The binder covers a largely hydrophobic surface on a PRC-barrel domain-containing protein from unclassified Candidatus Bathyarchaeota. That surface takes in the N-terminal segment, an exposed strand edge and the tryptophan-bearing loop that follows the strand.

Target sequence: MVNVNTLLGKNVVGDDARLIGSVTGVEVELLPSWKITHLHVSLTEETTRELGYKKPFLGSVEVLIPISIVKAVGDLISLDKKTAELKDIVEPTKK

Starting minibinder, 83 residues: SDEPLDKFFDVLEEQLKSIGIKFKKSKKNRKKAIKEAKKNPISPEAIVAQIKSSFAEHGFEADLDESFTEKLKKALEKVYASQ

Modelled complex:
């Protein structure tokens, strides 16, 4: 079982073994379910470019990754999707 | 008025944010949460249990201690003070 505090900053890799980014948070539904719905992930510059996002002047692109595509949680978080498949699955957290 | 319940959910969200738990904020979601809280009394212990159970489904542990529960209870005193 992984503690939420140890989840922050953990690396996320696609099914193609490529580094997607790192966890910045866990999104949860408010009452009544309290279900985890998404991970907040700060993308690498390479993934940002591959997914077609514009690199911001400051900081990084942050996306929502559905919890349903997380394959495994350990030293890394493994997704069941390849990097290229994420374009139609993830959404930016902002505008 | 729903101001005390609104304040309670602000406290809850702030406490959870401090440990990396985020919420999709909207007026609609807050109104739904307040409506649900009027139907069923708020139990901080039940909230903690529900969060821990949801996280455990995905192999996660939520770091929620007694201090978290006590802060929620304190905020609830303001909700029920007028009853």
């Amino acid at each position: 079982m992984v503690n939420v505090n140890t989840l922050l900053g953990k690396n996320v890799v696609g099914d193609d073994a490529r580094l997607i980014g790192s966890v910045t948070g866990v999104e949860v539904e408010l009452l009544p379910s309290w279900k985890i719905t998404h991970l907040h992930v700060s993308l690498t510059e390479e993934t940002t470019r591959e997914l077609g996002y514009k690199k911001p002047f400051l900081g990084s692109v942050e996306v929502l990754i559905p919890i349903s595509i997380v394959k495994a949680v350990g030293d890394l978080i493994s997704l069941d999707k390849k990097t290229a498949e994420l374009k139609d699955i993830v959404e930016p957290t902002k505008k | 008025s729903d101001e005390p319940l609104d304040k309670f959910f602000d406290v809850l969200e702030e406490q959870l944010k401090s440990i990396g738990i985020k919420f999709k904020k909207s007026k609609k979601n807050r109104k739904k949460a307040i409506k649900e809280a009027k139907k069923n009394p708020i139990s901080p212990e039940a909230i903690v249990a529900q969060i821990k159970s949801s996280f455990a489904e995905h192999g996660f542990e939520a770091d929620l201690d007694e201090s978290f529960t006590e802060k929620l209870k304190k905020a609830l005193e303001k909700v029920y003070a007028s009853q």

All structures here are models, and any gain, loss or retention of binding is computed, not measured.

At the start, binder residues 20 to 22 run alongside target Val26 and Val28, pairing backbone to backbone. The binder's third helix lies across target Trp34 and Ile36, with Phe60 in the loop just beyond it. Mutations always refer to the binder, and each candidate is compared with the baseline, the best design so far.

H58Q, in the third helix, is predicted to be beneficial and becomes the baseline. The histidine rests on target Ile36 and Ile67. Glutamine gives up Ile67, lies against Lys35 and Ile36, and hydrogen-bonds to the Ile36 backbone. A flexible amide plausibly suits that exposed backbone better than a ring does, although neighbouring contacts shift too.

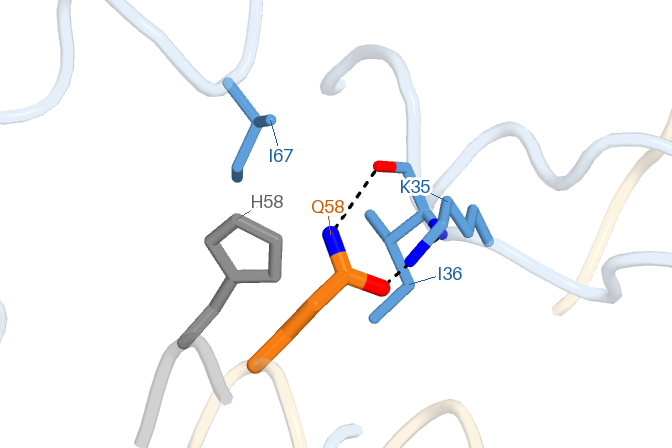
H58Q beside target Lys35, Ile36 and Ile67, with the old side chain gray, the new one orange and target residues blue. Each close-up shows one of several predicted models, with close polar atoms joined by dashes; the text counts only contacts that most of the models share.

Q50N, in the same helix, is predicted to be neutral, so the baseline stands. Glutamine hydrogen-bonds to target Trp34, while the shorter asparagine hardly reaches it. That bond appears dispensable.

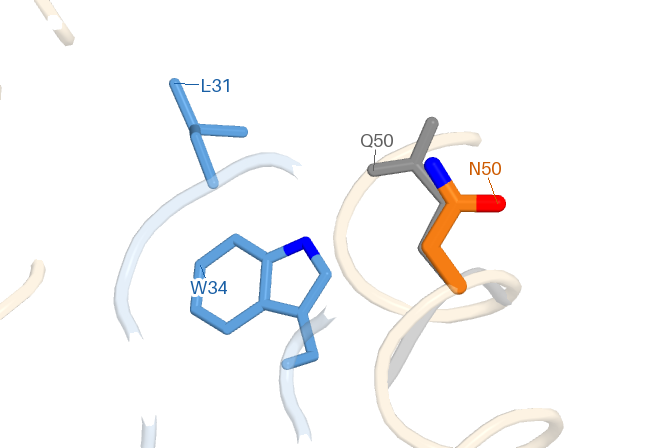
Q50N with target Leu31 and Trp34.

L16M/F60L/E61Q underperforms in silico and is dropped. In the binder's first helix, Met16 loses leucine's contact with target Trp34. In the loop after the third helix, Leu60 keeps target Val2, Val4 and Ile36 but misses Leu7, while Gln61 retains glutamate's contacts. Poorer filling of the hydrophobic patch at position 60 is a reasonable suspect, though it is not isolated.

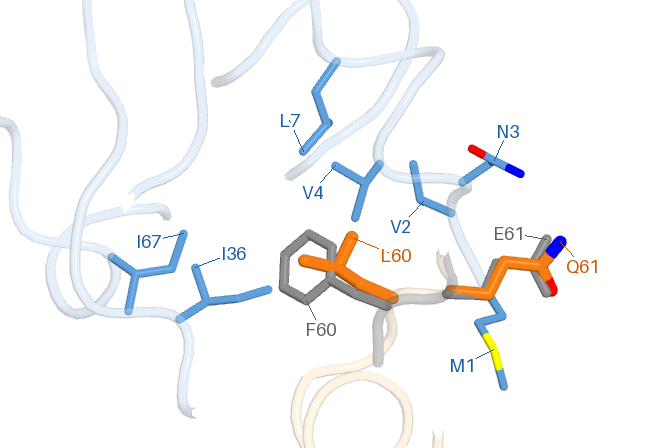
F60L and E61Q with target Met1 through Val4, Leu7, Ile36 and Ile67.

F23Y, on the binder's strand, ranks level with the baseline and is not kept. Tyrosine holds phenylalanine's contact with target Leu30 and adds Val28. The ring still covers aliphatic side chains, and the hydroxyl brings no evident advantage.

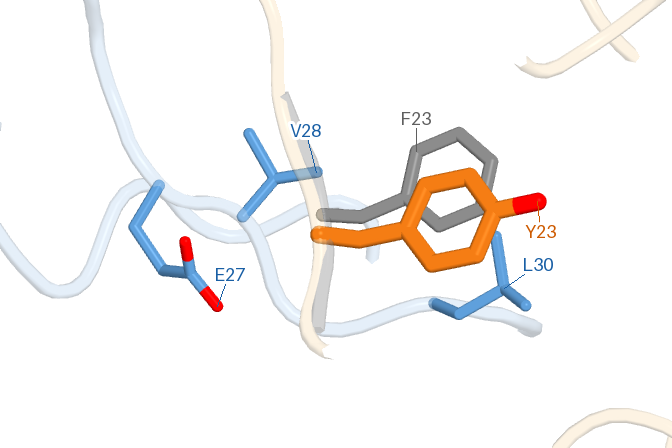
F23Y with target Glu27, Val28 and Leu30.

E61L is predicted to be neutral and is set aside. Either loop residue lies against target Met1 and Asn3 and forms backbone hydrogen bonds with Val2 and Val4. Such bonds need no particular side chain, which probably explains why the charge can go.

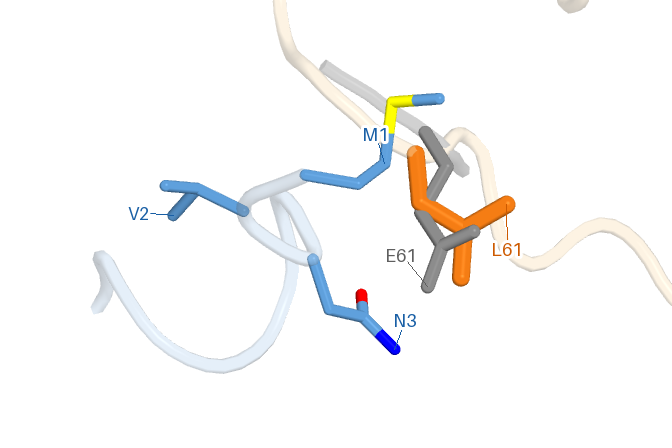
E61L with target Met1, Val2 and Asn3.

With L16F/I21T/Q58F, the modelled interface deteriorates. Binder Phe16 has no lasting target contact, and Thr21 on the strand loses isoleucine's packing on target Val28, only grazing Val26. Phe58 touches target Ile36 and Ile67, as histidine did, but cannot make glutamine's hydrogen bond. Losing that bond or the strand packing could each account for the decline, and Gln58 stays.

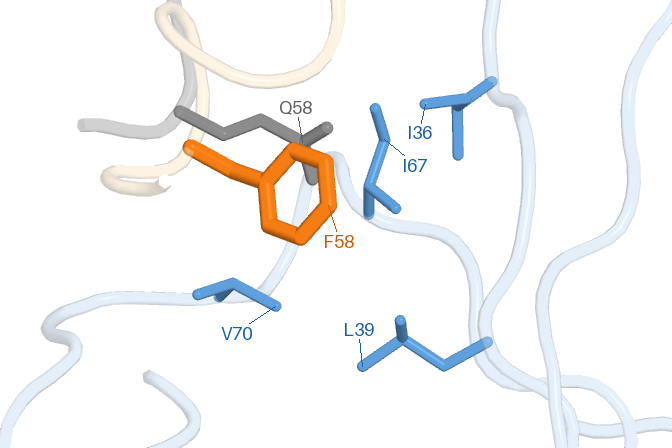
Q58F with target Ile36, Leu39, Ile67 and Val70, the old binder overlaid on the new pose.

S54A, in the third helix, leaves predicted binding about where it was. Serine hydrogen-bonds to the backbone of target Ser33, Trp34 and Lys35, whereas alanine keeps only the packing on Trp34. Those bonds may barely repay the cost of taking a hydroxyl out of water. Serine is retained.

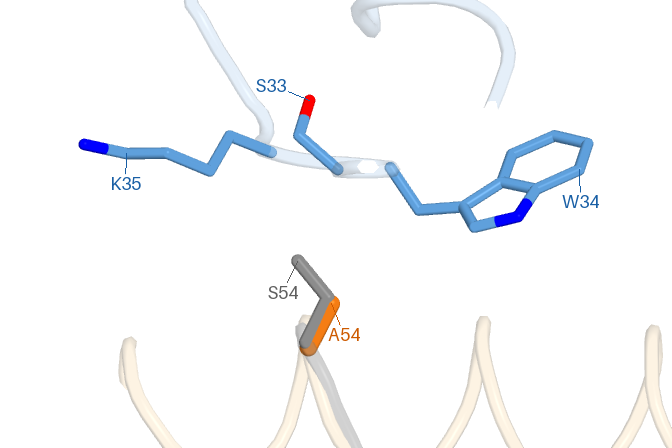
S54A with target Ser33, Trp34 and Lys35.

L16N is predicted to be neutral and is not adopted. Asparagine loses the contact with target Trp34, while binder Leu12, a turn away, picks it up. Leucine therefore seems unnecessary here, which points to other positions as the trouble in the earlier combinations.

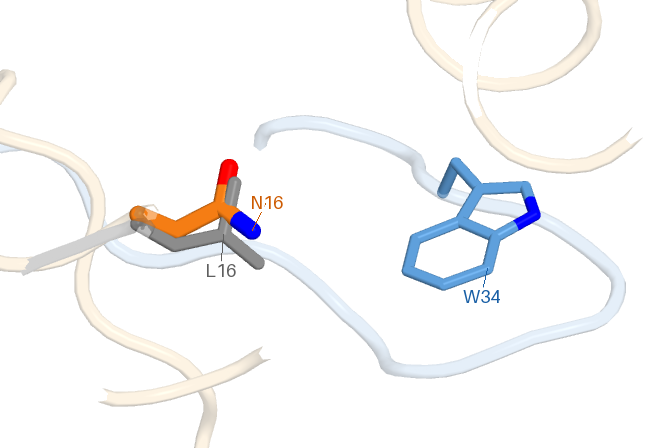
L16N with target Trp34.

L16V/Q50L/F60A ranks far lower and is discarded. Binder Val16 leaves target Trp34, and Leu50 swaps a hydrogen bond to it for packing. Ala60 only brushes the target, where phenylalanine sits against Val2, Val4, Leu7 and Ile36. Since positions 16 and 50 have each tolerated a substitution, removing the ring is the likeliest cause, though that remains an inference.

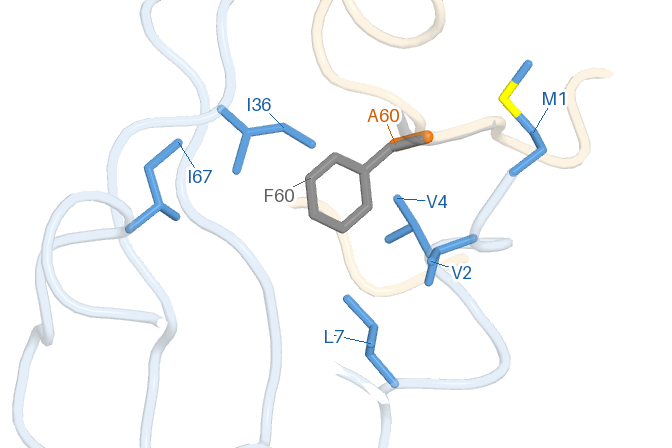
F60A with target Met1, Val2, Val4, Leu7, Ile36 and Ile67.

K22H, on the strand, makes no real difference in silico, and lysine stays. Histidine preserves the backbone pairing with target Val26 and Val28 and the contact with His40, and also lies over Gly25. Neither lysine's charge nor this extra contact seems decisive.

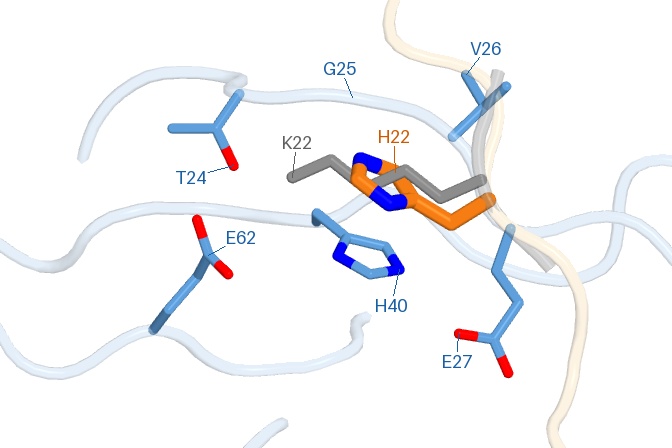
K22H with target Thr24 through Glu27, His40 and Glu62.

D63A, in the loop after the third helix, is predicted to be neutral, leaving the baseline unchanged. Aspartate hydrogen-bonds to target Asn3, which alanine scarcely touches. Water can probably replace a polar partner like this at little cost.

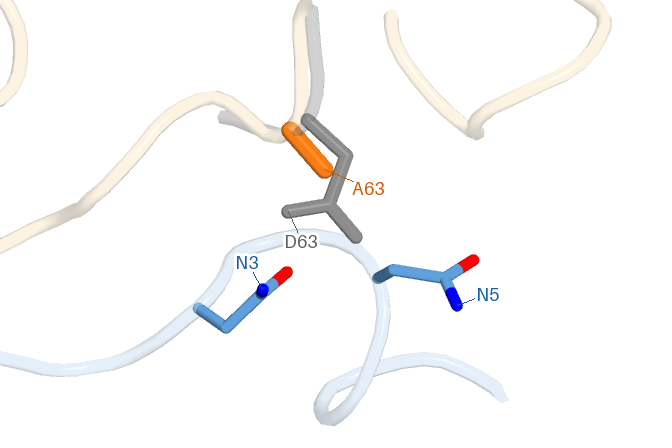
D63A with target Asn3 and Asn5.

K24S, just past the binder's strand, outperforms in silico and joins H58Q in the baseline. Lysine makes only glancing contact with target Glu27 and Val28. With serine, the backbone at this position hydrogen-bonds to Glu27. Binder Lys25 does likewise and also lies against target Glu27 and Leu64. The small side chain may let the loop settle closer to the strand edge.

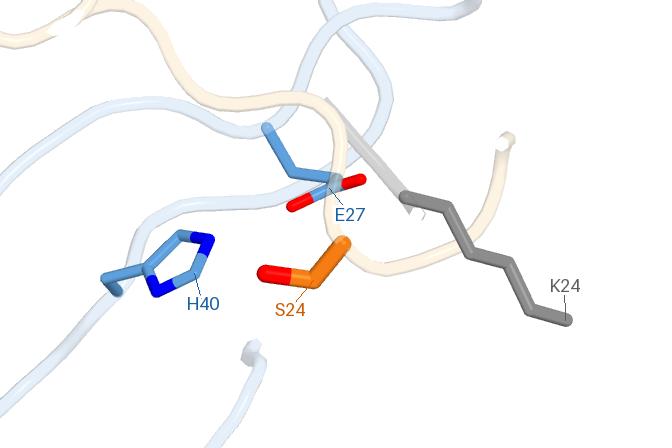
K24S with target Glu27 and His40.

F55L, in the third helix, is predicted to be deleterious, so phenylalanine stays. Its ring spans target Val4, Val28 and Ile36, but leucine reaches only Ile36. This single mutation suggests that hydrophobicity alone is not enough: the side chain must be large enough to bridge those separate parts of the target.

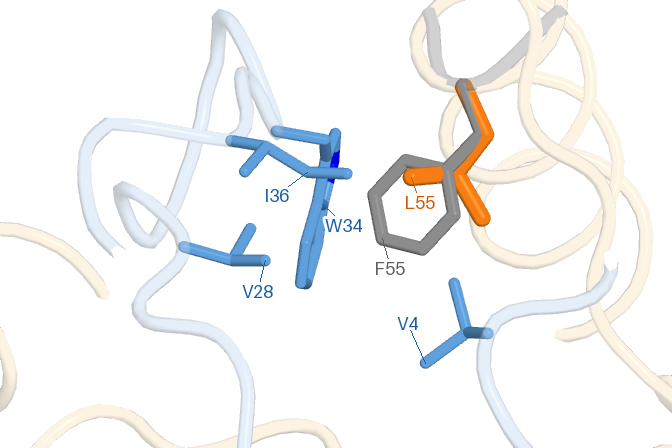
F55L with target Val4, Val28, Trp34 and Ile36.

I19Q/G20S/A56T ranks far lower and is abandoned. Binder position 19, ending the first helix, and position 56, in the third, barely meet the target before or after. Ser20 keeps glycine's backbone bond to target Val26 and adds contact with Leu8, but further along, binder Phe23 loses target Glu29 and Lys25 loses Glu27. The turn into the strand may need glycine's conformational freedom, or the other mutations may disturb the binder's own packing. These causes cannot be separated here.

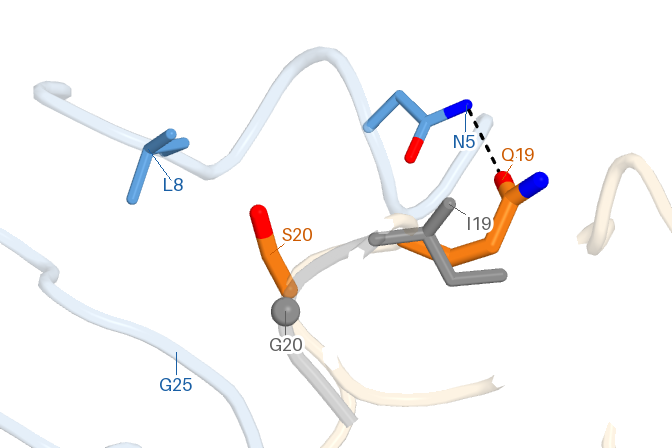
G20S and I19Q with target Asn5, Leu8 and Gly25.

With E13A/K22F/S53A, the modelled interface improves, and all three mutations are carried forward. Binder positions 13 and 53, in the first and third helices, have no persistent target contact either way. Phe22 keeps the strand pairing and covers target Gly25 and His40, while binder Ser24 trades its Glu27 bond for backbone pairing with Val28. A flat ring suits the space over a glycine, but histidine made the same contacts without a gain. Phenylalanine's greater hydrophobicity or alanine's preference for helices could contribute, and no single mutation can be credited.

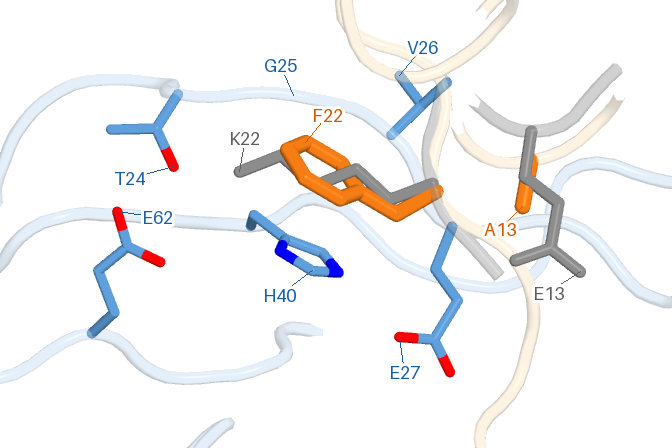
K22F and E13A, with target Thr24 through Glu27, His40 and Glu62.

I47V, in the third helix, is predicted to be neutral and is not taken up. Both branched side chains sit against target Trp34, so the extra carbon of isoleucine seems to matter little.

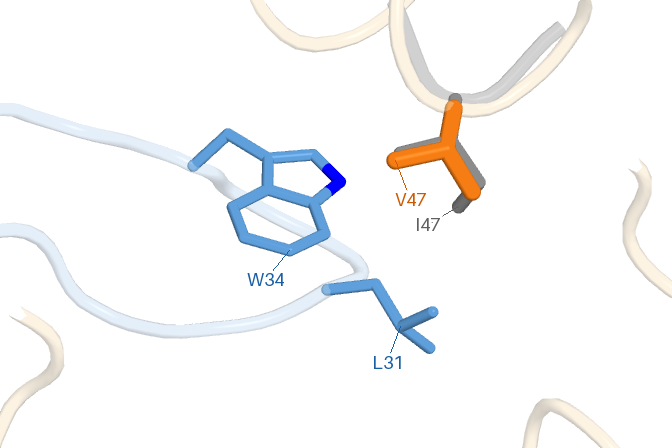
I47V with target Leu31 and Trp34.

F22L/S24E/G59F underperforms by a wide margin in silico and is dropped. Binder Leu22 loses target Gly25, while Glu24 and Phe59 keep their backbone bonds to target Val28 and Val2, respectively. Binder Asn29 also leaves target Leu30, and Ala62 leaves Val4. Glutamate may be repelled by the target's nearby Glu27 and Glu29, and replacing glycine may strain the turn out of the third helix. Neither explanation is tested alone.

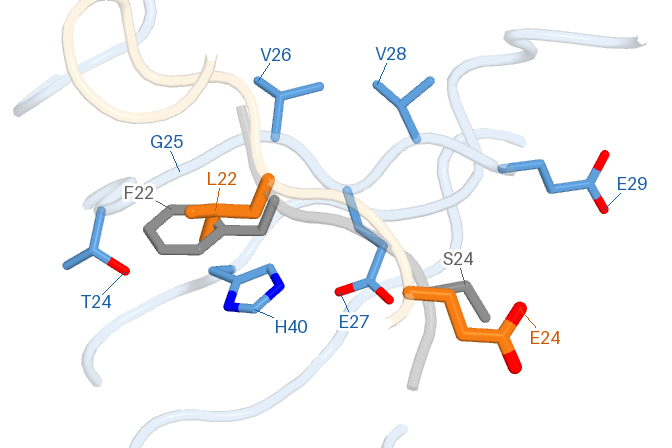
F22L and S24E with target Thr24 through Glu29 and His40.

S43Y, in the loop before the third helix, ranks lower, and serine remains. Neither residue is in steady contact with the target, so the contacts do not explain the result.

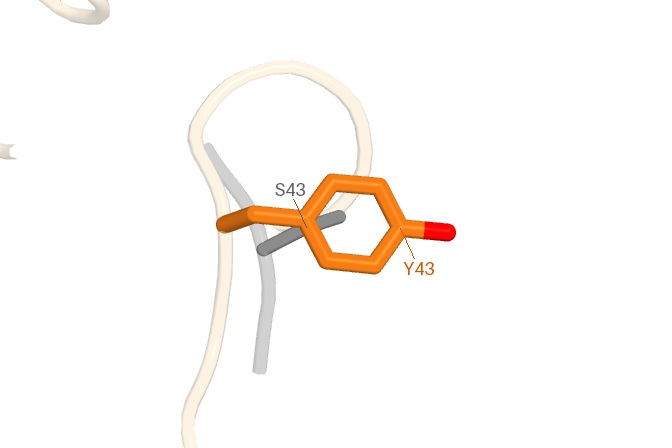
S43Y, with no target residue near enough to be drawn.

I51M, in the third helix, is predicted to be neutral and is not kept. Methionine lies against target Trp34 as isoleucine does, suggesting that this site accepts more than one hydrophobic shape.

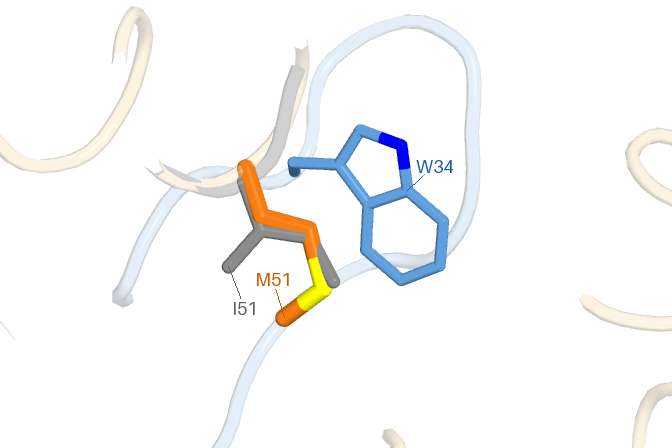
I51M with target Trp34.

The best design overall carries E13A/K22F/K24S/S53A/H58Q. It ranks far higher than the starting design, and its interface is predicted with confidence.

Final sequence: SDEPLDKFFDVLAEQLKSIGIFFSKSKKNRKKAIKEAKKNPISPEAIVAQIKASFAEQGFEADLDESFTEKLKKALEKVYASQ

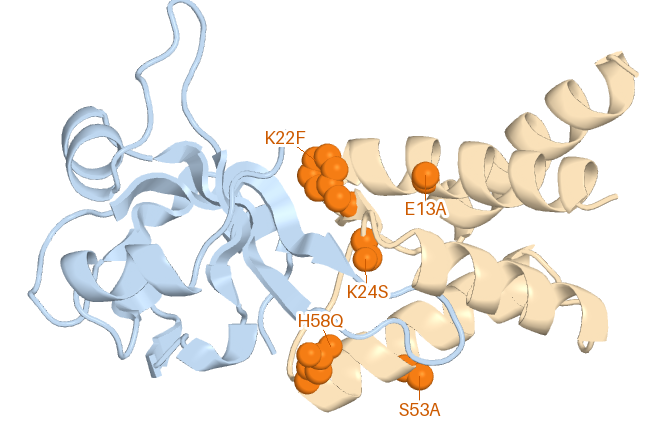
The final complex, with the target pale blue, the binder pale orange and side chains that differ from the start as orange spheres.

For this target, the predictions favor large hydrophobic side chains over the patch formed by Val2, Val4, Leu7, Val28 and Ile36. Binder Phe55 and Phe60 fill that role, with direct evidence for Phe55 and evidence from combinations for Phe60. Beside them, glutamine at binder position 58 is preferred, probably because it can hydrogen-bond to the target's Ile36 backbone.

The models also favor backbone pairing on both sides of that patch: binder residues 20 to 24 with target Val26 and Val28, and binder residues 59 to 61 with target Val2 and Val4. The best strand has hydrophobic Ile21, aromatic rings at 22 and 23, and a small serine at 24. Target Trp34 is covered by binder positions 47 and 51, which accept other aliphatic residues, while the side-chain hydrogen bonds from binder positions 50, 54 and 63 each look optional.

The predictions argue against shrinking binder Phe55 or Phe60 and against tyrosine at 43. More tentatively, since these changes appear only in combinations, they discourage replacing binder Gly20 or Gly59, making position 21 polar, or putting an acidic side chain at 24 near the target's glutamates.